Designing a minibinder for a fungal glutathione S-transferase

An arginine stands at one end of the binding site, offering a positive charge beside a largely hydrophobic stretch of helices. It belongs to the target, mitochondrial glutathione S-transferase 3 from Saitoella complicata. Every complex here is a computed model, and every outcome is a prediction drawn from such models, not a measurement.

Target sequence: MRVFNQFPRSFSFTSRRLAQLHIQDKPSTMILIPSEYGYVILVATLSTVVNLWHGINVGQTRKAAGVPYPIAYASDQEAASDPKKNKFNCAVRAHANFTENYSAFLVTLIFGGLNYPVASAACGAVYLAGRVIYTLGYTTGDPDKRARGFMFHIGELGLLVLSGLTGYKAITQGI

Starting binder, 70 residues: DIKIGIKEFIKGLKIMIKVVEKLLKKVKKEEKEAPGASEEEKKIIKKKIEDAELARILLEIMLKIVKKFL

Predicted complex (target, then binder):
């Protein structure tokens, strides 16, 4: 006979309801990550490549300047009179500035992307593009040229807003 | 110096707007081509359209802001 009809209806009512709740309450809809979140993941992954590139810049300028480990910066006097040491200091500051802001970027990207994956990935890409321009300007040896990338702040602002809106919608509506 | 960075930023924003516009067209085509979709499927497609449209709008606002510094 049919297997699912083996239980008496009066006895199995609670068991049937629990089985239906178990199937419907499977967390697939509560923890589903949309395929568009892949753009967020790719931008986050690209950011680790950007960080690696910063470390490479520091290593290259250190070698060119002859600054041995574990010295973090050439002295102000040395940098003032030696362009290679100045570029090394600029590369170190560019990398430190990226790292100082990195956690806020990742937090807002990851959370904003939960509700706005394409919009958050777009803002994150704008942020990273501006960060690269900032560092390319900085590593010319003229620190004022880092301002070429100052528009990374518009990506940063976008990520902050999208992350905040995601938190608000999660509280009020569910995402 | 700022102008050099602004010009590069404008190029990047225009490329990104084109990419997002292609994504938006693709998702709108999905909506049109799914007349028998369930209500849940319709919600998912609508959310995709809203997200891609928001991305396009934000990038266009950013482009306008950046252009003001030229």
């Amino acid at each position: 006979m049919r297997v699912f009809n083996q239980f008496p209806r009066s006895f199995s009512f609670t068991s049937r309801r629990l089985a239906q709740l178990h199937i419907q309450d499977k967390p697939s809809t509560m923890i589903l990550i949309p395929s568009e979140y892949g753009y967020v993941i790719l931008v986050a992954t690209l950011s680790t490549v950007v960080n690696l590139w910063h470390g490479i810049n520091v290593g290259q300028t250190r070698k060119a300047a002859g600054v041995p480990y574990p010295i973090a910066y050439a002295s102000d006097q040395e940098a003032a009179s030696d362009p290679k040491k100045n570029k090394f200091n600029c590369a170190v500051r560019a990398h430190a500035n990226f790292t100082e802001n990195y956690s806020a970027f990742l937090v807002t990207l990851i959370f904003g992307g939960l509700n706005y994956p394409v919009a958050s990935a777009a803002c994150g890409a704008v942020y990273l593009a501006g960060r690269v321009i900032y560092t390319l300007g900085y590593t010319t040896g003229d620190p004022d040229k880092r301002a070429r990338g100052f528009m990374f702040h518009i990506g940063e602002l976008g990520l902050l807003v999208l992350s905040g809106l995601t938190g608000y919608k999660a509280i009020t509506q569910g995402i | 110096d700022i102008k050099i960075g602004i010009k590069e930023f404008i190029k990047g924003l225009k490329i990104m707007i084109k990419v997002v516009e292609k994504l938006l067209k693709k998702v709108k085509k999905e909506e049109k081509e799914a007349p028998g979709a369930s209500e849940e499927e319709k919600k998912i497609i609508k959310k995709k359209i809203e997200d891609a449209e928001l991305a396009r709008i934000l990038l266009e606002i950013m482009l306008k802001i950046v252009k003001k510094f030229l």

The binder lays two helices across the site, with its Asp1 beside that arginine, target Arg148, and its Asp51 against target Val118 and Ala119. All mutations are in the binder, and residues numbered above 70 are the target's. Each mutant is built on, and compared with, the incumbent, the best design so far.

The first mutant combines p.Gly5Asp, p.Phe9Gly and p.Met16Leu, and it ranks lower. Binder Asp5 gains a salt bridge to target Arg148, but Gly9 gives up the ring's packing against Val126, Gly130, Ile133, Met151 and Ile154. Leu16 keeps Ala125 while losing Ala122 and Val126. Removing the whole side chain at position 9 may leave a costly gap.

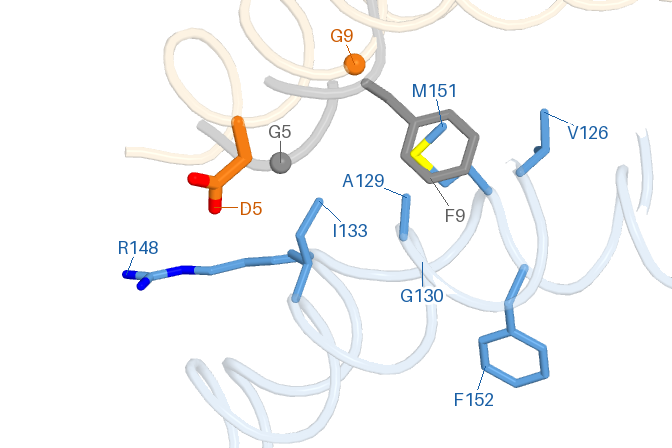
Mutations p.Phe9Gly and p.Gly5Asp near target Ile133, Arg148 and Met151, with old side chains gray, new ones orange and target residues blue. Each close-up shows one of several predicted models, with close polar atoms joined by dashes; the discussion ignores those that don't recur across predictions.

With p.Phe9Leu, p.Met16Leu and p.Met62Gln, the modelled interface improves. Binder Leu9 retains target Met151, and Leu16 rests on Ala125. Gln62 loses methionine's contact with Val126 but stays against Ile154 and hydrogen-bonds to its backbone. That bond plausibly offsets the reduced packing, though no mutation is tested alone. All three are carried forward.

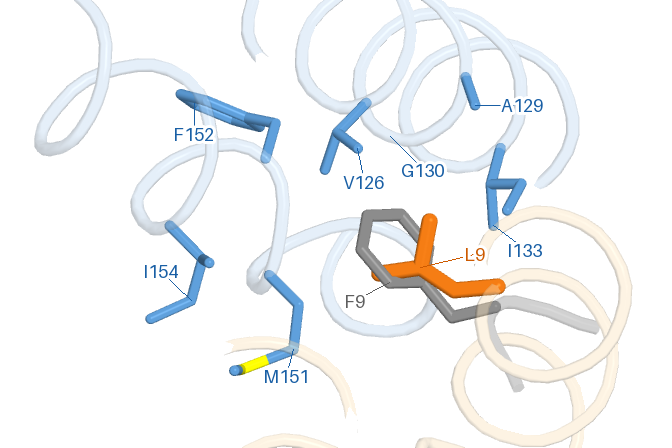
Mutation p.Phe9Leu among target Val126, Ile133, Met151 and Ile154.

The combination p.Asp1Ala, p.Glu8Leu and p.Lys47Met is a much poorer predicted binder. Binder Ala1 cannot form the salt bridge to target Arg148, Met47 loses the hydrogen bond to Asn115, and Leu8 finds no lasting partner. Losing polar contacts at both ends of the site is the likely cost.

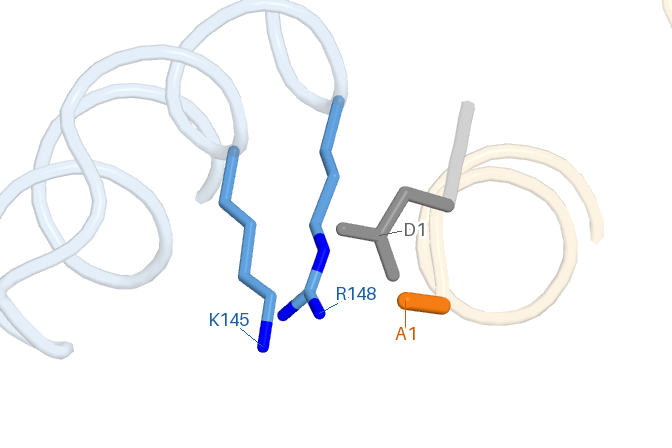
Mutation p.Asp1Ala beside target Lys145 and Arg148.

A mutant carrying p.Glu8Phe, p.Asp51Glu and p.Leu58Val ranks far lower. Binder Phe8 gains packing against target Ile133. Glu51 keeps the backbone hydrogen bonds to Val118 and Ala119 but no longer nestles against Val118, and the shorter Val58 loses Leu162. Preserving the hydrogen bonds may not be enough when the surrounding fit loosens.

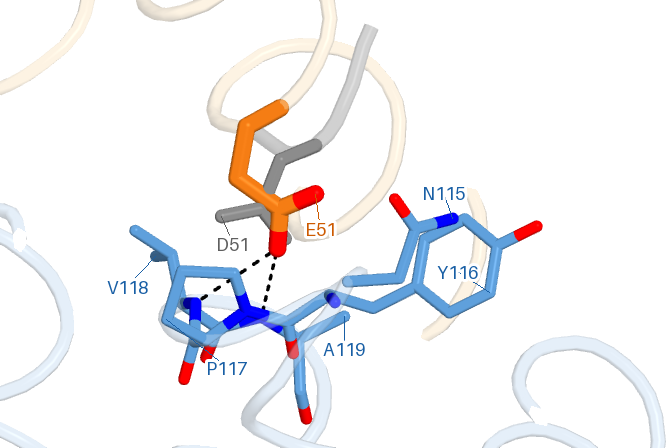
Mutation p.Asp51Glu with target Tyr116, Pro117, Val118 and Ala119.

The calculation strongly disfavors p.Leu16Phe with p.Ala55Leu and p.Phe69Leu. It finds no reliable placement for the binder, so new contacts cannot be read. In the incumbent, binder Ala55 lies against target Val118 and Ala119, Leu16 against Ala125, and Phe69 against Phe150 and Met151. Enlarging the first two could push the helices off the target.

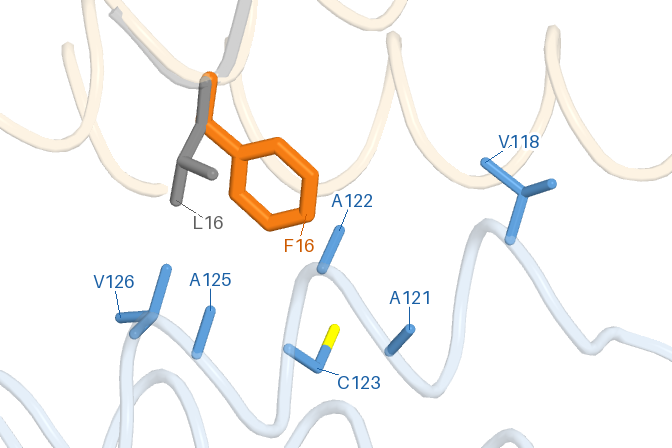
Mutation p.Leu16Phe, laid onto the incumbent's pose, near target Ala122, Ala125 and Val126.

For p.Gly5Tyr, p.Asp51Met and p.Leu54Met, predicted binding is far weaker, and the pose is uncertain. Methionine cannot reproduce the hydrogen bonds from binder Asp51 to the target backbone, which is one likely cause. Added bulk at position 5, or disturbing Leu54's fit against target Tyr116 and Leu162, may contribute.

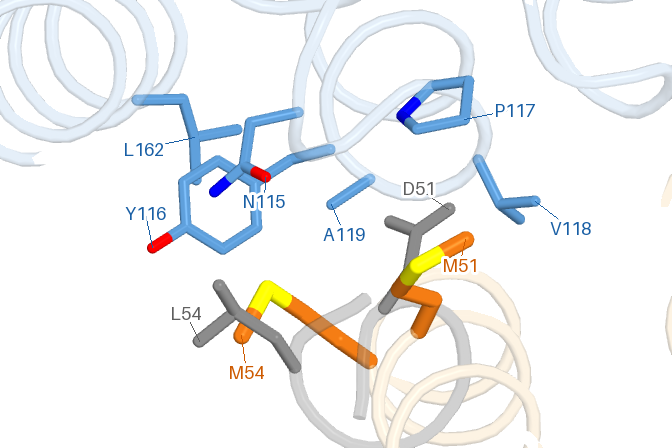
Mutations p.Asp51Met and p.Leu54Met near target Tyr116, Val118, Ala119 and Leu162.

With p.Asp1His, p.Lys48His and p.Leu59Trp, the modelled interface deteriorates sharply, leaving no dependable pose. Binder Asp1 and Lys48 normally form salt bridges with target Arg148 and Glu36, respectively, and mostly neutral histidine is a poor substitute for either. Tryptophan may also be too large where Leu59 meets Ala122.

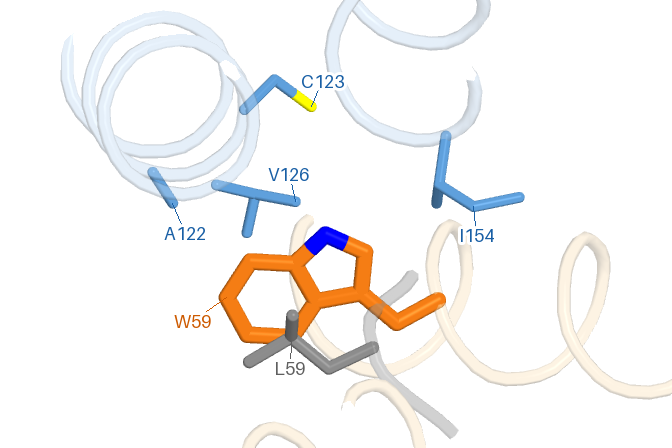
Mutation p.Leu59Trp beside target Ala122, Cys123 and Val126.

The pair p.Ile4Trp and p.Lys48Tyr ranks far lower and cannot be placed with confidence. Binder Ile4 only grazes target Arg148 in the incumbent, whereas Lys48 pairs with target Glu36. Losing that charge is a reasonable suspect, though the bulky tryptophan cannot be excluded.

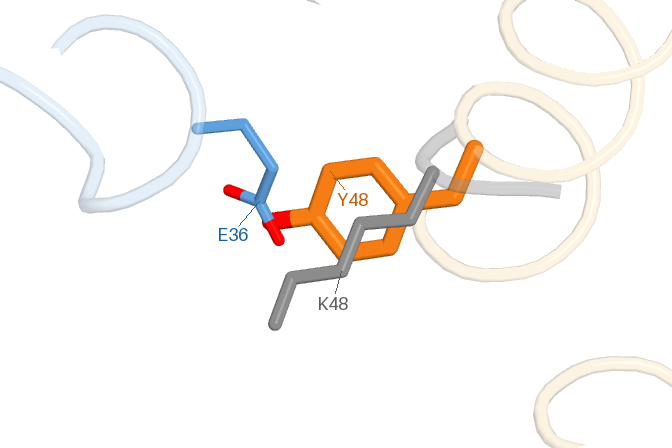
Mutation p.Lys48Tyr beside target Glu36.

Combining p.Gly12Ile and p.Phe69Tyr gives a better predicted binder. Binder Gly12 has no lasting target contact, but Ile12 reaches Ala129. Tyr69 keeps Met151 and lets go of Phe150. Isoleucine probably fills space over the small alanine, and it suits a helix better than glycine, although the two mutations are not separated. This mutant becomes the incumbent.

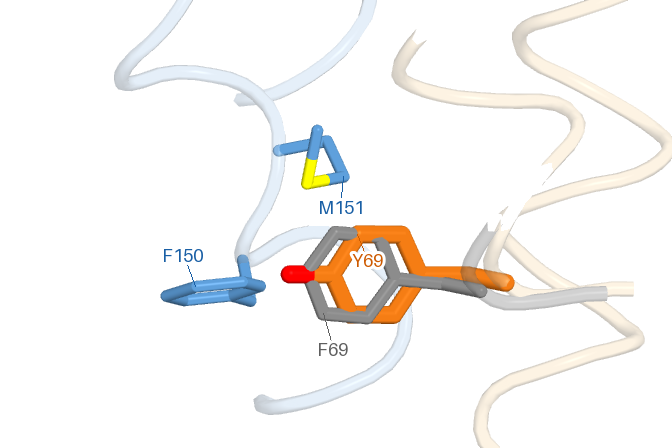
Mutation p.Phe69Tyr with target Phe150 and Met151.

Next come p.Ile2Phe and p.Leu58Met, and predicted binding is much weaker. Binder Phe2 settles against target Ala147, which isoleucine only brushes, while Met58 exchanges Leu162 for Cys123 and Gly158. These contacts do not readily explain so large a drop.

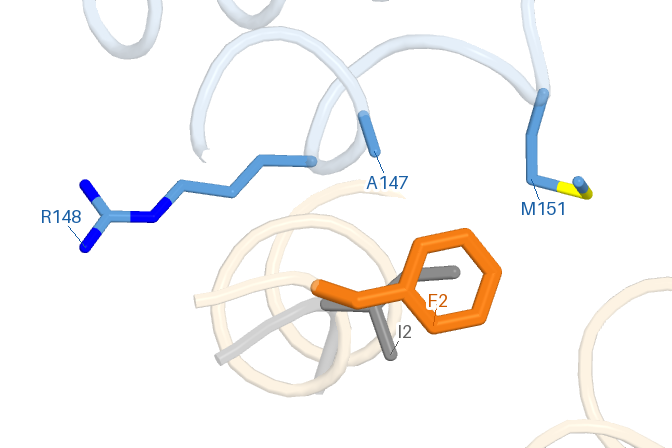
Mutation p.Ile2Phe near target Ala147, Arg148 and Met151.

The mutant with p.Gly5Asp and p.Lys68Ser is strongly disfavored by the calculation. Binder Asp5 forms a salt bridge with target Arg148, and position 68 has no persistent contact before or after. Elsewhere, binder Leu13 loses Val126 and Gln62 loses its hydrogen bond to Ile154, suggesting that the new ion pair comes with a poorer central fit.

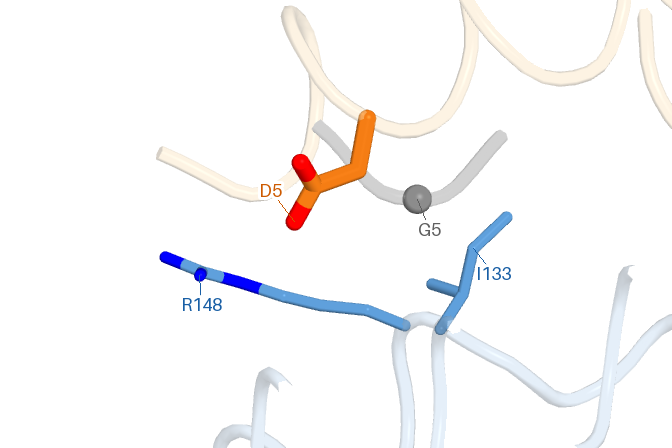
Mutation p.Gly5Asp beside target Ile133 and Arg148.

With p.Leu54Thr and p.Val66Ser, the ranking is essentially unchanged, and the incumbent stays. Binder Thr54 holds target Tyr116 and Ala119 but loses Leu162, while Ser66 only skims Met151. The packing surrendered here appears dispensable.

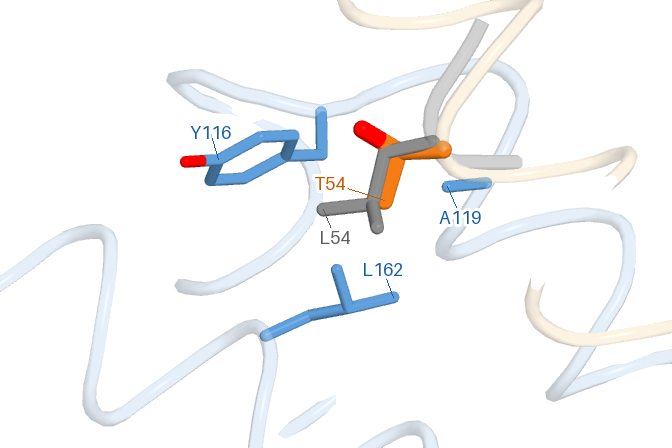
Mutation p.Leu54Thr with target Tyr116, Ala119 and Leu162.

Pairing p.Gly5Asp with p.Ile6Val yields a far poorer predicted binder. Binder Asp5 again bridges to target Arg148, and Val6 loses isoleucine's light contacts. The pose shifts, separating binder Ile12 from Ala129 and Leu13 from Val126, and breaking Lys47's hydrogen bond to Asn115. These losses probably outweigh the salt bridge.

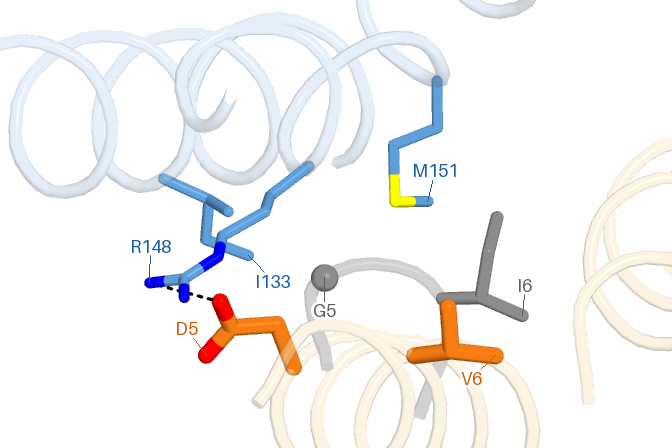
Mutations p.Gly5Asp and p.Ile6Val near target Ile133, Arg148 and Met151.

When p.Asp1Ser accompanies p.Ile6Val, predicted binding is about the same, and neither is kept. Binder Ser1 replaces the salt bridge to target Arg148 with a hydrogen bond from its own backbone, which may compensate. Val6 just brushes Arg148 and seems tolerable, pointing to Asp5 as the previous mutant's problem.

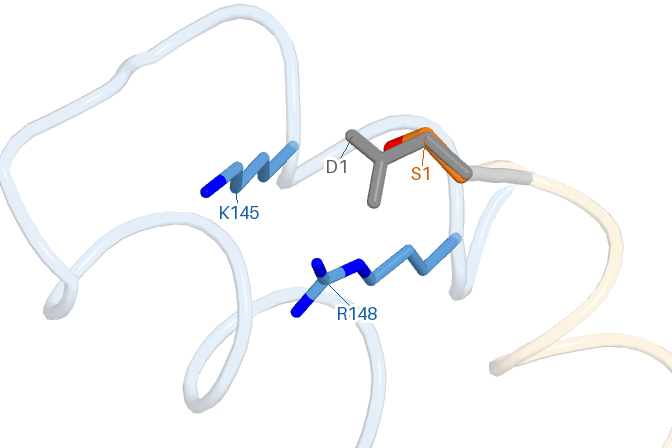
Mutation p.Asp1Ser beside target Lys145 and Arg148.

With p.Lys47Tyr and p.Asp51Leu, the modelled interface deteriorates severely, and no trustworthy pose emerges. Both original binder residues make hydrogen bonds, Lys47 to target Asn115 and Asp51 to the backbone of Val118 and Ala119. Leucine resembles aspartate in shape but has no side-chain acceptor, so it would probably leave those backbone groups unsatisfied.

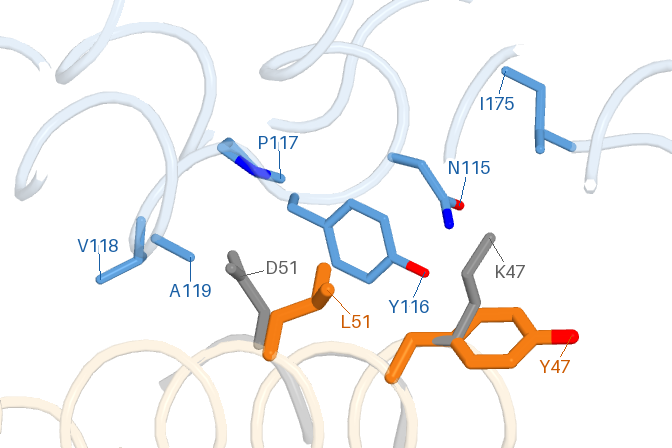
Mutations p.Asp51Leu and p.Lys47Tyr, laid onto the incumbent's pose, near target Asn115, Val118 and Ala119.

The combination p.Ile2Phe, p.Leu58Met and p.Val66Ser ranks lower. Binder Phe2 now lies against target Phe150, Met58 touches both Cys123 and Leu162, and Ser66 largely releases Met151. The drop is smaller than without Ser66, perhaps because position 58 keeps Leu162 this time.

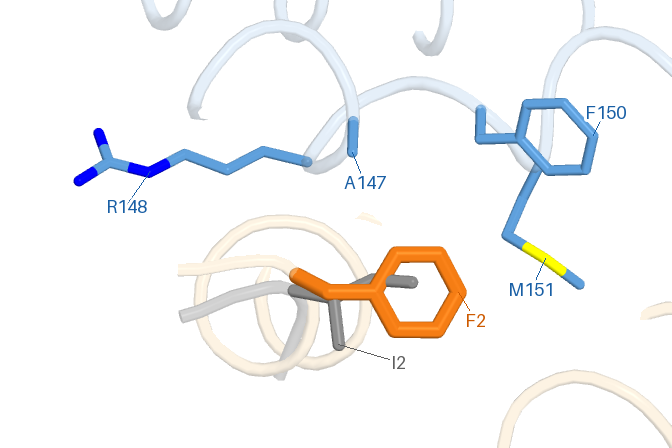
Mutation p.Ile2Phe among target Ala147, Arg148, Phe150 and Met151.

For p.Gly5Asp, p.Ile6Val and p.Glu41Ile, predicted binding is far weaker. Binder Asp5 contacts target Ile133 and pairs with Arg148, while Val6 and Ile41 make no sustained contact. Binder Val66 and Tyr69 both lose Met151, so once more the added salt bridge coincides with lost packing elsewhere.

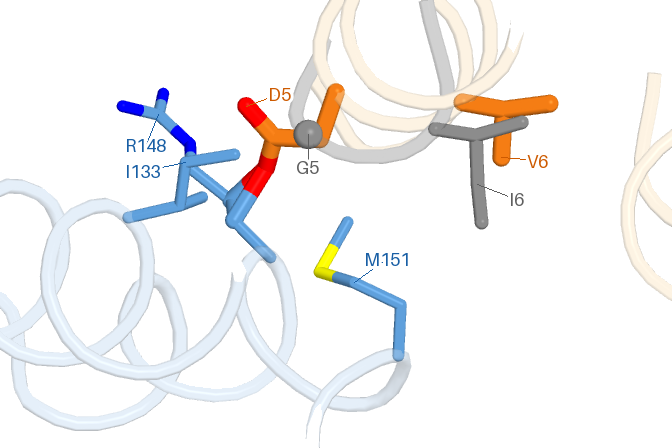
Mutations p.Gly5Asp and p.Ile6Val with target Ile133, Arg148 and Met151.

The best design overall carries p.Phe9Leu, p.Gly12Ile, p.Met16Leu, p.Met62Gln and p.Phe69Tyr. It ranks higher than the start, and its interface is predicted with confidence.

Final sequence: DIKIGIKELIKILKILIKVVEKLLKKVKKEEKEAPGASEEEKKIIKKKIEDAELARILLEIQLKIVKKYL

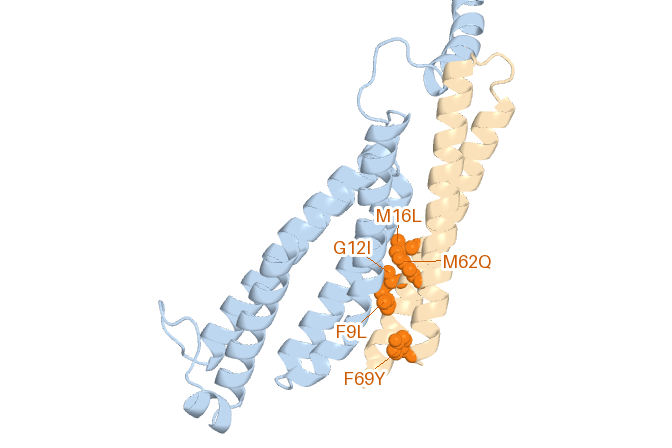
The final complex, with the target pale blue, the binder pale orange and side chains that differ from the start as orange spheres.

The predictions favor a binder with polar anchors flanking a closely fitted hydrophobic middle. At one end, they favor aspartate at binder position 51, whose carboxylate suits the backbone amides of Val118 and Ala119 near the start of a target helix, with lysines at 47 and 48 for target Asn115 and Glu36. At the other, position 1 should keep a polar contact with Arg148, as aspartate and serine both do.

Between them, the favored design puts medium aliphatic side chains at binder positions 9, 12, 13 and 16 against Met151, Ala129, Val126 and Ala125, respectively. It keeps a small Ala55 and leucines at 58 and 59, with Gln62 bonded to the Ile154 backbone and Tyr69 on Met151. Positions 54 and 66 tolerate small polar residues.

The calculations disfavor every mutant that replaces Asp51 or either anchoring lysine, enlarges position 55 or 59, alters Leu58, or introduces Asp5, despite its salt bridge. Because the mutations come in groups, these preferences remain inferences, but they suggest judging any new contact by what the rest of the interface gives up for it.